# Nanobody mutations against a polymerase nucleotidyl transferase domain

The site poses a problem of mixed chemistry: a binder must cover exposed hydrophobic side chains on a helix while also accommodating the acidic and hydroxyl groups of nearby strands and loops. The target is a polymerase nucleotidyl transferase domain-containing protein from unclassified Planctomycetota, possibly just one domain of it, and the binder is a 121-residue nanobody. All structures and binding effects described here, however plausible, are computed rather than measured.

Target sequence: MPVRSTGSADMQMSAEEHDALSRVAQALRDRFGAKEVILYGSAARGQLDEESDIDLLVVLPRMDWEIQKQIIGVCFEAQLVCGRVFSATCFTTQEMASSPLRSSPLVLAARREGQDL

Starting nanobody: QVQLQESGGGLVQAGGSLRLSCAASRSLYGDYPINWYRQPPGMQRELVATITNDDIILYADSVKGRFTISRDRARNTVYLQMNSLKPEDTGVYYCNARIKDRLILQSYHYWGQGTQVTVSS

Predicted starting complex, target first:
């Protein structure tokens, strides 16, 4: 299995990855009205390696098909620029206020160990 | 465990076409994108196209309008139709599936072995 390795012991994001993350977070807030953008997973735990994704939990006022496509596009463009996969899992503010999803393992882990951006 | 196998590579003249296939050993359900990457000679692997389980499709600018990604769900196969090929499209093409295990909140990347595409002038 061909795998390109650029330093498996690097537990920090590169400057290019940090810049891309900042732009993704800014786009989520500015274009889609995100109320929360939380970095979670291996990046938040300081365990990032070359195969790790940058995982985001996003809370925003509304979600529809067009918004979903645009957010996936934002993540895709970030990946083209820096080579790192960005993955955004989105919930609406209503879901976080009143849905059992707010107690899912993903949301609980992001709340416990995540980094607000 | 998922196994991916690419096929359809070869030697083609500039302006020609090739169709790559990526066959998965089992059906991939959920929000698991299938990606095509390529590695030009002496260069790093670069993202070419993606298709999500919901059929959201995105292309790198360098291939937009020339390449088309599609899926045959019955055969667990994703295709990359490459038209109007240029010498700069030369490289080893890999398919990739990213699967997120929601119980442990980890992503796994599965890669094929690659198929060589060579575009002569």
């Amino acid at each position: 299995m061909p795998v390109r390795s650029t330093g498996s012991a690097d537990m920090q994001m590169s400057a290019e990855e940090h810049d891309a993350l900042s732009r993704v977070a800014q786009a989520l807030r500015d274009r889609f009205g995100a109320k929360e953008v939380i970095l979670y997973g291996s990046a938040a735990r300081g365990q990032l390696d070359e195969e790790s994704d940058i995982d985001l939990l996003v809370v925003l006022p509304r979600m529809d098909w067009e918004i979903q496509k645009q957010i996936i596009g934002v993540c895709f463009e970030a990946q083209l620029v820096c080579g790192r996969v960005f993955s955004a899992t989105c919930f609406t503010t209503q879901e976080m206020a009143s849905s059992p999803l707010r107690s899912s393992p993903l949301v609980l882990a992001a709340r416990r160990e995540g980094q607000d951006l | 465990q998922v196994q991916l196998q690419e096929s359809g590579g070869g030697l083609v003249q500039a302006g020609g076409s090739l169709r790559l296939s990526c066959a998965a050993s089992r059906s991939l359900y959920g929000d698991y994108p299938i990606n095509w990457y390529r590695q030009p000679p002496g260069m790093q692997r670069e993202l070419v196209a993606t298709i999500t389980n919901d059929d959201i499709i995105l292309y790198a600018d360098s291939v937009k309008g020339r390449f088309t990604i599609s899926r045959d769900r019955a055969r667990n196969t994703v295709y990359l139709q490459m038209n109007s090929l240029k010498p700069e499209d030369t490289g080893v093409y890999y398919c990739n599936a990213r699967i997120k295990d929601r119980l442990i909140l980890q992503s796994y990347h599965y890669w094929g072995q690659g198929t060589q595409v060579t575009v002569s002038s």

Residues are numbered sequentially along each chain, without an antibody numbering scheme. In the starting model, the nanobody's CDR2 and adjacent framework lie along the target helix running from Trp65 to Leu80, while CDR3 reaches the target's Tyr40, Asp53, Asp55 and Ser87. Each trial mutates the best design so far, called the incumbent, and is compared with it.

## 1. p.Leu58Asn

The CDR2 mutation p.Leu58Asn is predicted to strengthen binding. Leucine rests against the target's Ile72, Gly73 and Phe76, whereas asparagine keeps only Phe76, and the binder's Ile56 picks up the target's Gln68. A small shift of CDR2 might compensate, but the contacts do not readily explain why a polar amide does better on this hydrophobic patch. The variant becomes the incumbent.

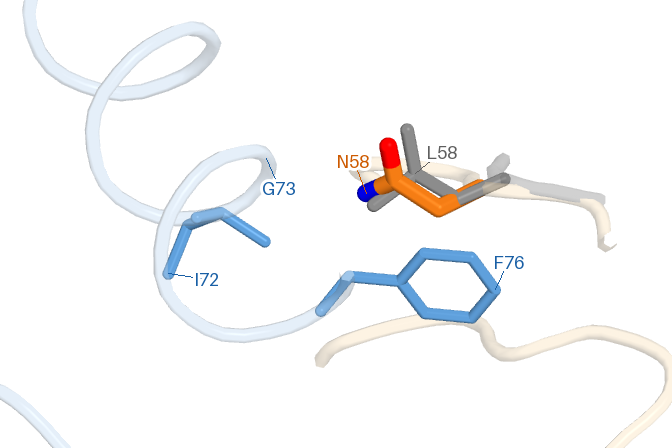
The p.Leu58Asn site is shown with the old side chain in gray, the new one in orange and the target's Ile72, Gly73 and Phe76 in blue. Dashes in these pictures mark polar contacts in a single prediction; the description keeps to bonds found in a majority of the models.

## 2. p.Pro33Phe

In CDR1, p.Pro33Phe gives a predicted gain. Proline has no lasting contact with the target, and phenylalanine only grazes the target's Val85. So light a touch seems insufficient on its own; the aromatic ring may fill space at the interface, or removing proline may let the loop settle differently. The mutation is carried forward alongside Asn58.

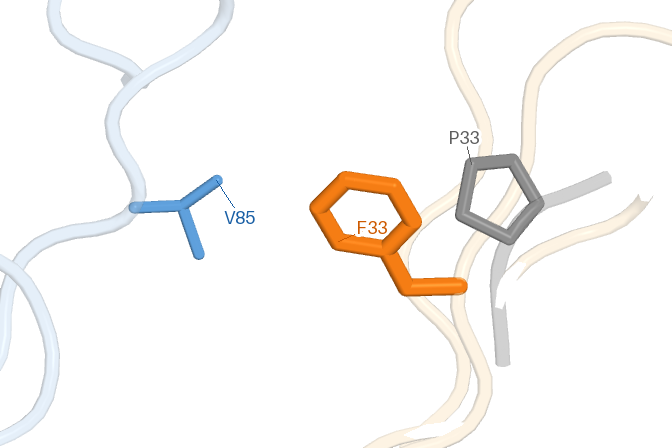
The p.Pro33Phe mutation is shown beside the target's Val85.

## 3. p.Tyr59Leu

Computed binding is essentially unchanged by p.Tyr59Leu in CDR2. Both side chains merely brush the target's Phe76, which suggests that the tyrosine ring and hydroxyl contribute little here. The incumbent keeps Tyr59.

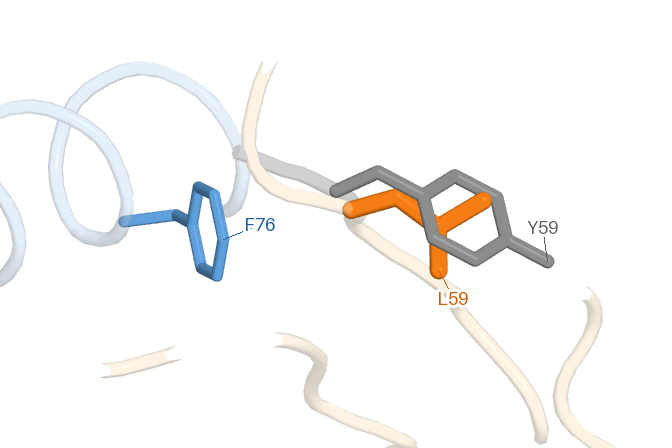
The p.Tyr59Leu mutation is shown with the target's Phe76.

## 4. p.Tyr59Ile

With p.Tyr59Ile, predicted binding stays about level. The β-branched isoleucine makes the same marginal contact with the target's Phe76 as tyrosine. The binder's Thr52 loses its packing against the target's Ile72, at no apparent cost. The mutation is not retained.

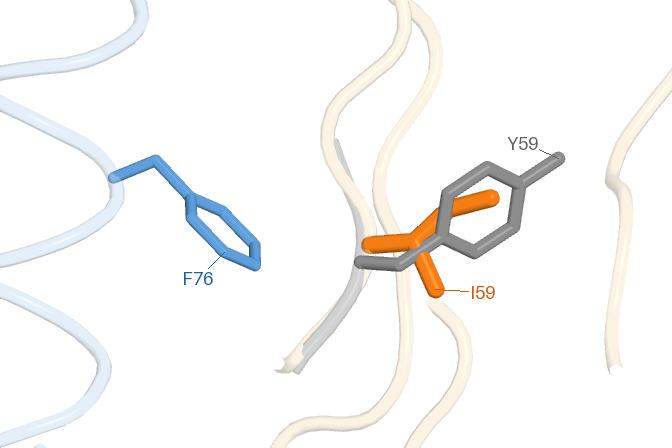
Position 59 is drawn for p.Tyr59Ile, next to the target's Phe76.

## 5. p.Ser107Thr

The CDR3 mutation p.Ser107Thr brings no clear predicted gain or loss. Serine hydrogen-bonds to the target's Asp53, while threonine, despite also carrying a hydroxyl, makes only glancing contact. The binder's Leu105 gains packing against the target's Pro105. Either these changes offset each other or both are minor, and Ser107 stays.

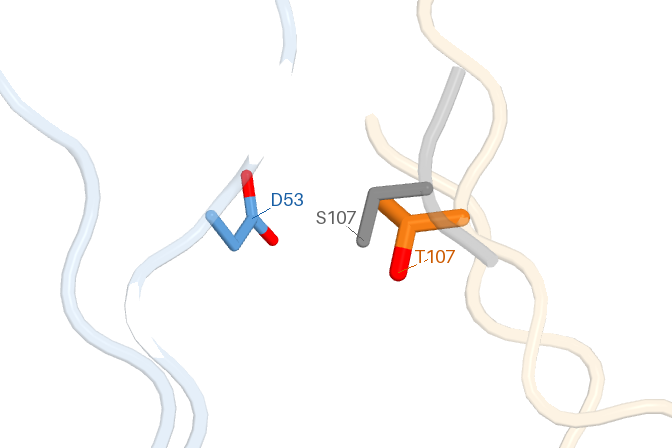
The p.Ser107Thr mutation is shown with the target's Asp53.

## 6. p.Arg98Lys

Computed binding goes down with p.Arg98Lys in CDR3. Arginine forms a salt bridge with the target's Asp53. Lysine keeps that bridge, packs against Asp53 and Val85, and hydrogen-bonds to Ser87, so its own contacts do not account for the loss. The binder's Thr52 separates from the target's Ile72, but that also happens without penalty in trial 4. Arginine's broad, flat guanidinium group may suit this position better than a compact ammonium group. The incumbent retains Arg98.

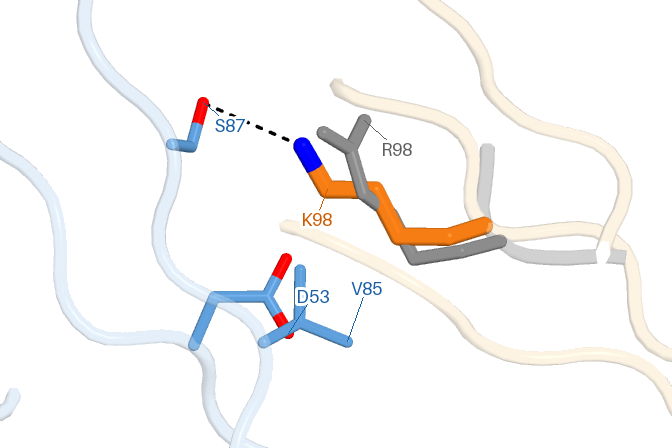
The p.Arg98Lys mutation is shown among the target's Asp53, Val85 and Ser87.

## 7. p.Tyr59Lys

The mutation p.Tyr59Lys is predicted to leave binding much as it is. Lysine skims the target's Phe76 just as tyrosine does, and the contact between the binder's Thr52 and the target's Ile72 again disappears. Aromatic, aliphatic and charged side chains all fare alike, as expected of a peripheral position. The incumbent stands.

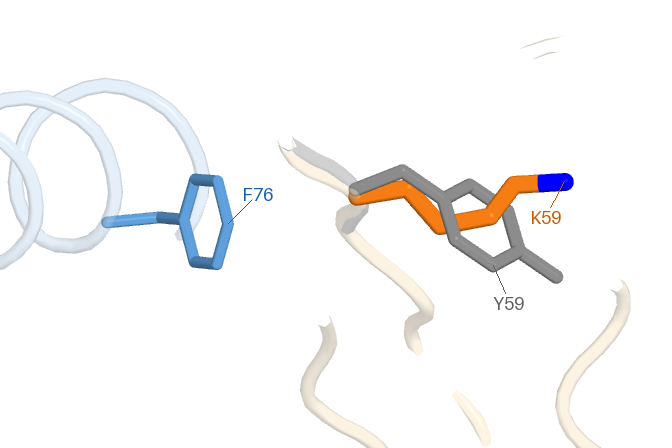
The target's Phe76 is drawn beside the p.Tyr59Lys mutation.

## 8. p.Ser107Ala

Predicted binding holds steady with p.Ser107Ala. Removing the hydroxyl eliminates the hydrogen bond to the target's Asp53 and leaves alanine without a consistent partner. The binder's Lys100 also loses its hydrogen bond to the target's Ser87. Both bonds appear dispensable, perhaps because water can satisfy these polar groups equally well. The mutation is set aside.

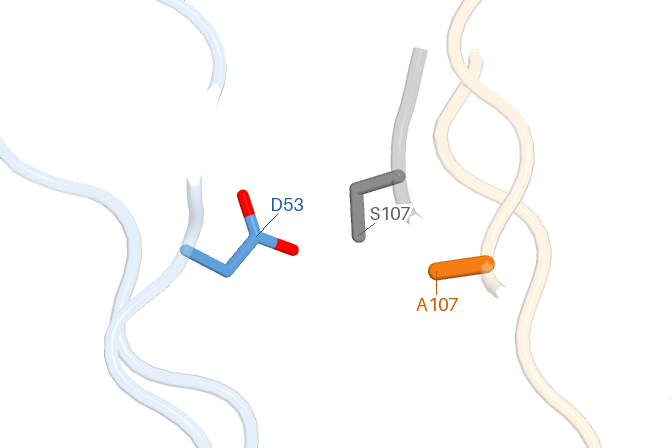
Position 107 is drawn for p.Ser107Ala, with the target's Asp53.

## 9. p.Phe33Tyr

In CDR1, p.Phe33Tyr has a neutral predicted effect. Phenylalanine lightly touches the target's Val85, and tyrosine extends this faint contact to Ile72 and Phe86, while the binder's Thr52 loses Ile72. The added hydroxyl finds no hydrogen-bond partner on the target and seems merely tolerated. Phe33 remains.

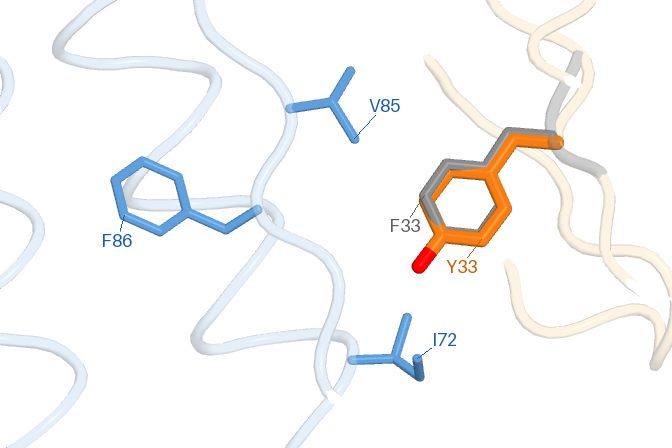
The p.Phe33Tyr mutation is shown with the target's Ile72, Val85 and Phe86.

## 10. p.Lys100His

Computed binding barely moves with p.Lys100His in CDR3. Lysine hydrogen-bonds to the target's Tyr40 and Ser87 and forms a salt bridge with Asp55. The shorter, mostly neutral histidine keeps only the bond to Tyr40. The binder's Arg98, however, now pairs with Asp55, which may compensate for the missing charge. The incumbent keeps Lys100.

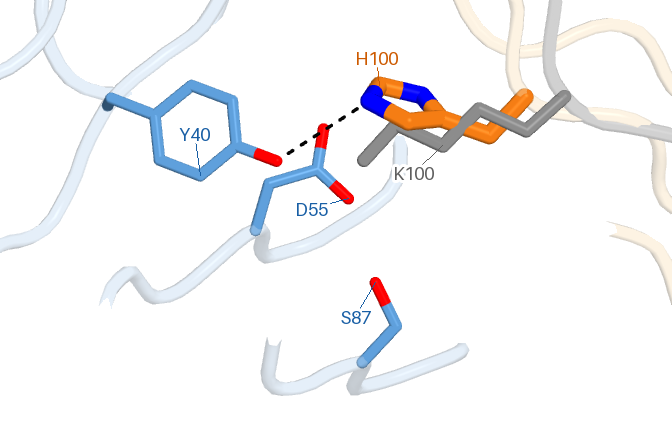
The p.Lys100His mutation is shown among the target's Tyr40, Asp55 and Ser87.

## 11. p.Leu105Trp

Neither a predicted gain nor a loss follows from p.Leu105Trp in CDR3. Leucine packs against the target's Leu106, and the larger indole also covers Pro105 and Ala109. This helical patch evidently has room for bulk, but the contacts do not reveal why the wider coverage earns nothing. The mutation is not carried forward.

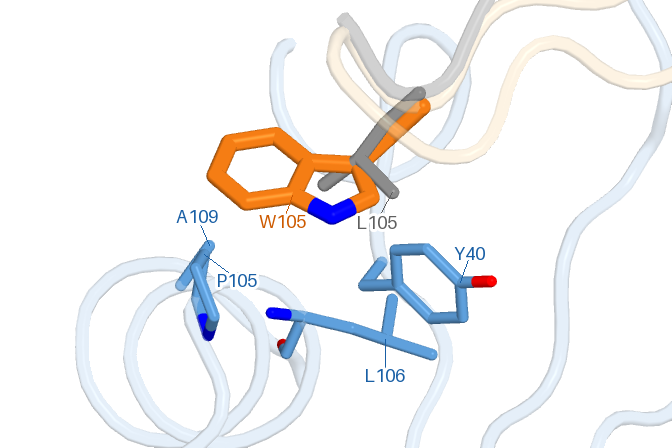
The p.Leu105Trp mutation is shown with the target's Tyr40, Pro105, Leu106 and Ala109.

## 12. p.His109Arg

The CDR3 mutation p.His109Arg leaves computed binding about the same. Histidine lies against the target's Glu51; arginine does too, and adds a hydrogen bond to its backbone, though no salt bridge. Elsewhere, the binder's Arg102 gains packing on the target's Phe91 and a salt bridge with Glu95, and the binder's Leu103 meets the target's Leu101. A richer set of CDR3 contacts thus need not improve the prediction, and His109 stays.

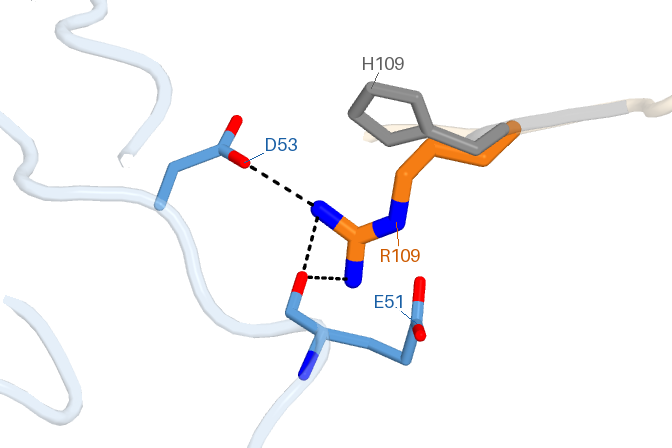
The p.His109Arg mutation is shown with the target's Glu51 and Asp53, the old binder being superimposed on the new pose.

## 13. p.Ile56Ser

In CDR2, p.Ile56Ser is predicted to weaken binding sharply. Isoleucine nestles among the target's Trp65, Gln68, Lys69 and Ile72, spanning two turns of the helix, whereas serine reaches only Ile72. The likely cause is lost hydrophobic packing, since a small polar residue cannot cover the indole and the nonpolar stems of the glutamine and lysine. The incumbent retains Ile56.

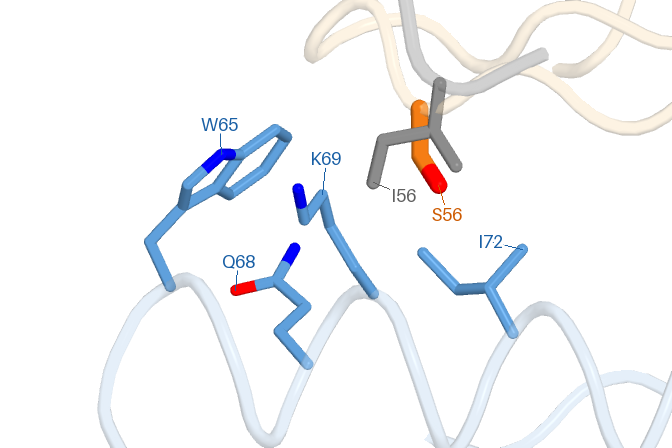
The p.Ile56Ser mutation is shown against the target's Trp65, Gln68, Lys69 and Ile72.

## 14. p.Asn58Leu

Computed binding goes up with p.Asn58Leu, which reverses the mutation of trial 1. Asparagine contacts only the target's Phe76, while leucine again covers Ile72, Gly73 and Phe76. In CDR3, Arg102 gains the target's Phe91 and a salt bridge with Glu95, and the backbone of Leu105 hydrogen-bonds to the target's Tyr40. Hydrogen bonds from the binder's Asp54 and Lys100 to the target's Gln68 and Ser87, respectively, are lost.

Leucine suits the hydrophobic hollow that a glycine leaves between larger neighbors, yet that cannot be the whole explanation, because asparagine is favored in trial 1. The backgrounds differ only at binder position 33, so the preference may depend on Phe33, or may partly reflect variability between predictions. The variant with Phe33 and Leu58 becomes the incumbent.

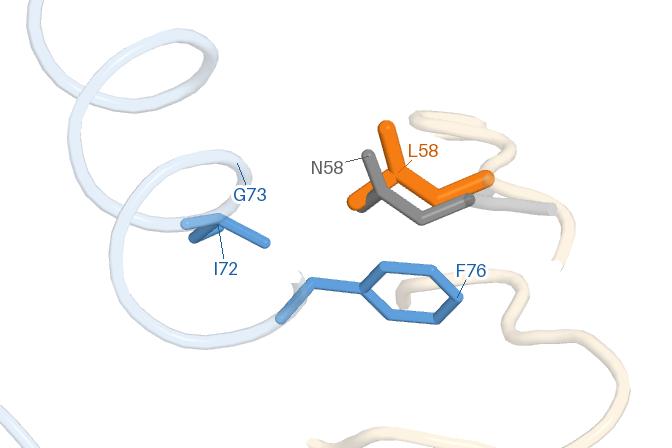
The p.Asn58Leu mutation is shown against the target's Ile72, Gly73 and Phe76.

## 15. p.Gln106Ser

No appreciable change in binding is predicted for p.Gln106Ser in CDR3. Glutamine loosely borders the target's Gly41, Ser42, Arg45 and Asp55, and serine exchanges these contacts for a hydrogen bond to Asp55. The new bond may only just repay the cost of displacing water from the carboxylate. Gln106 is kept.

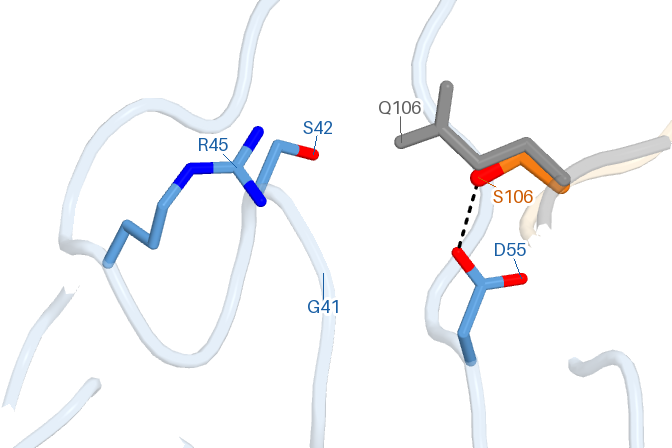
The p.Gln106Ser mutation is shown with the target's Gly41, Ser42, Arg45 and Asp55.

## 16. p.Phe33Tyr

Applied with Leu58 in place, p.Phe33Tyr is again neutral for computed binding. In this background both phenylalanine and tyrosine pack against the target's Ile72, suggesting that the shared ring supplies the contact and the hydroxyl adds little. The incumbent keeps Phe33.

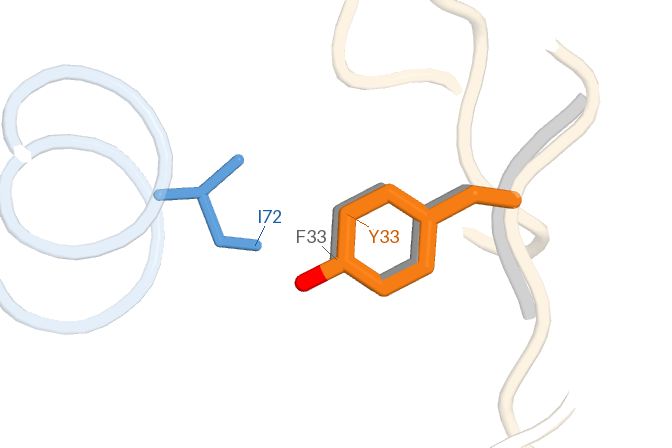
The p.Phe33Tyr mutation is shown beside the target's Ile72.

## 17. p.Leu58Gly

A large predicted loss accompanies p.Leu58Gly. Leucine covers the target's Ile72, Gly73 and Phe76, but with glycine the complex cannot be modelled reliably, so no new contacts can be assigned. Removing the side chain probably leaves a gap over the helix and may loosen CDR2; even asparagine maintains contact with Phe76. The mutation is discarded.

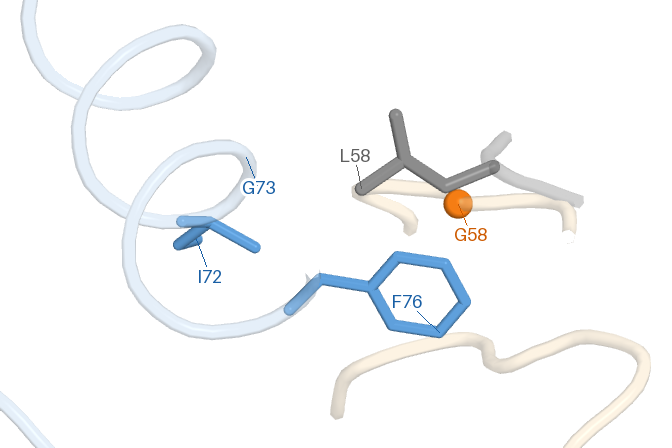
The p.Leu58Gly site is shown with the target's Ile72, Gly73 and Phe76.

## The best design and what the target favors

The best design overall is the incumbent from trial 14: QVQLQESGGGLVQAGGSLRLSCAASRSLYGDYFINWYRQPPGMQRELVATITNDDIILYADSVKGRFTISRDRARNTVYLQMNSLKPEDTGVYYCNARIKDRLILQSYHYWGQGTQVTVSS

Its interface is modelled with confidence, and it is predicted to bind far more strongly than the starting nanobody. Because position 58 returns to leucine, p.Pro33Phe is the only net mutation and accounts for that predicted gain.

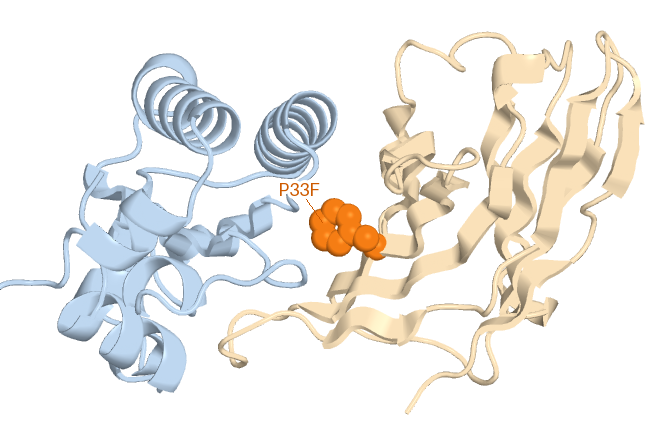
The whole final complex is shown with the target in pale blue, the binder in pale orange and the side chain that differs from the start as orange spheres.

The predictions favor hydrophobic coverage of the target's Trp65 to Leu80 helix. Binder position 56 calls for a substantial nonpolar side chain such as isoleucine against the target's Trp65, Lys69 and Ile72. Position 33 favors an aromatic ring, phenylalanine or tyrosine, and with Phe33 present, position 58 favors leucine over the target's Ile72, Gly73 and Phe76. The binder's Tyr37, Leu47, Thr50 and Ala60 extend the interface across the target's Phe76, Gln79 and Leu80, and its Asp61 remains near the like-charged target Glu77, but none of these positions is tested.

On the polar side, the predictions favor arginine at binder position 98, which in the final model contacts the target's Val85 and Ser87. Positions 59, 100, 105, 106, 107 and 109 tolerate the replacements tried, and extra contacts there bring no predicted benefit. The choices to avoid are serine at 56, glycine at 58, lysine at 98 and a return to proline at 33.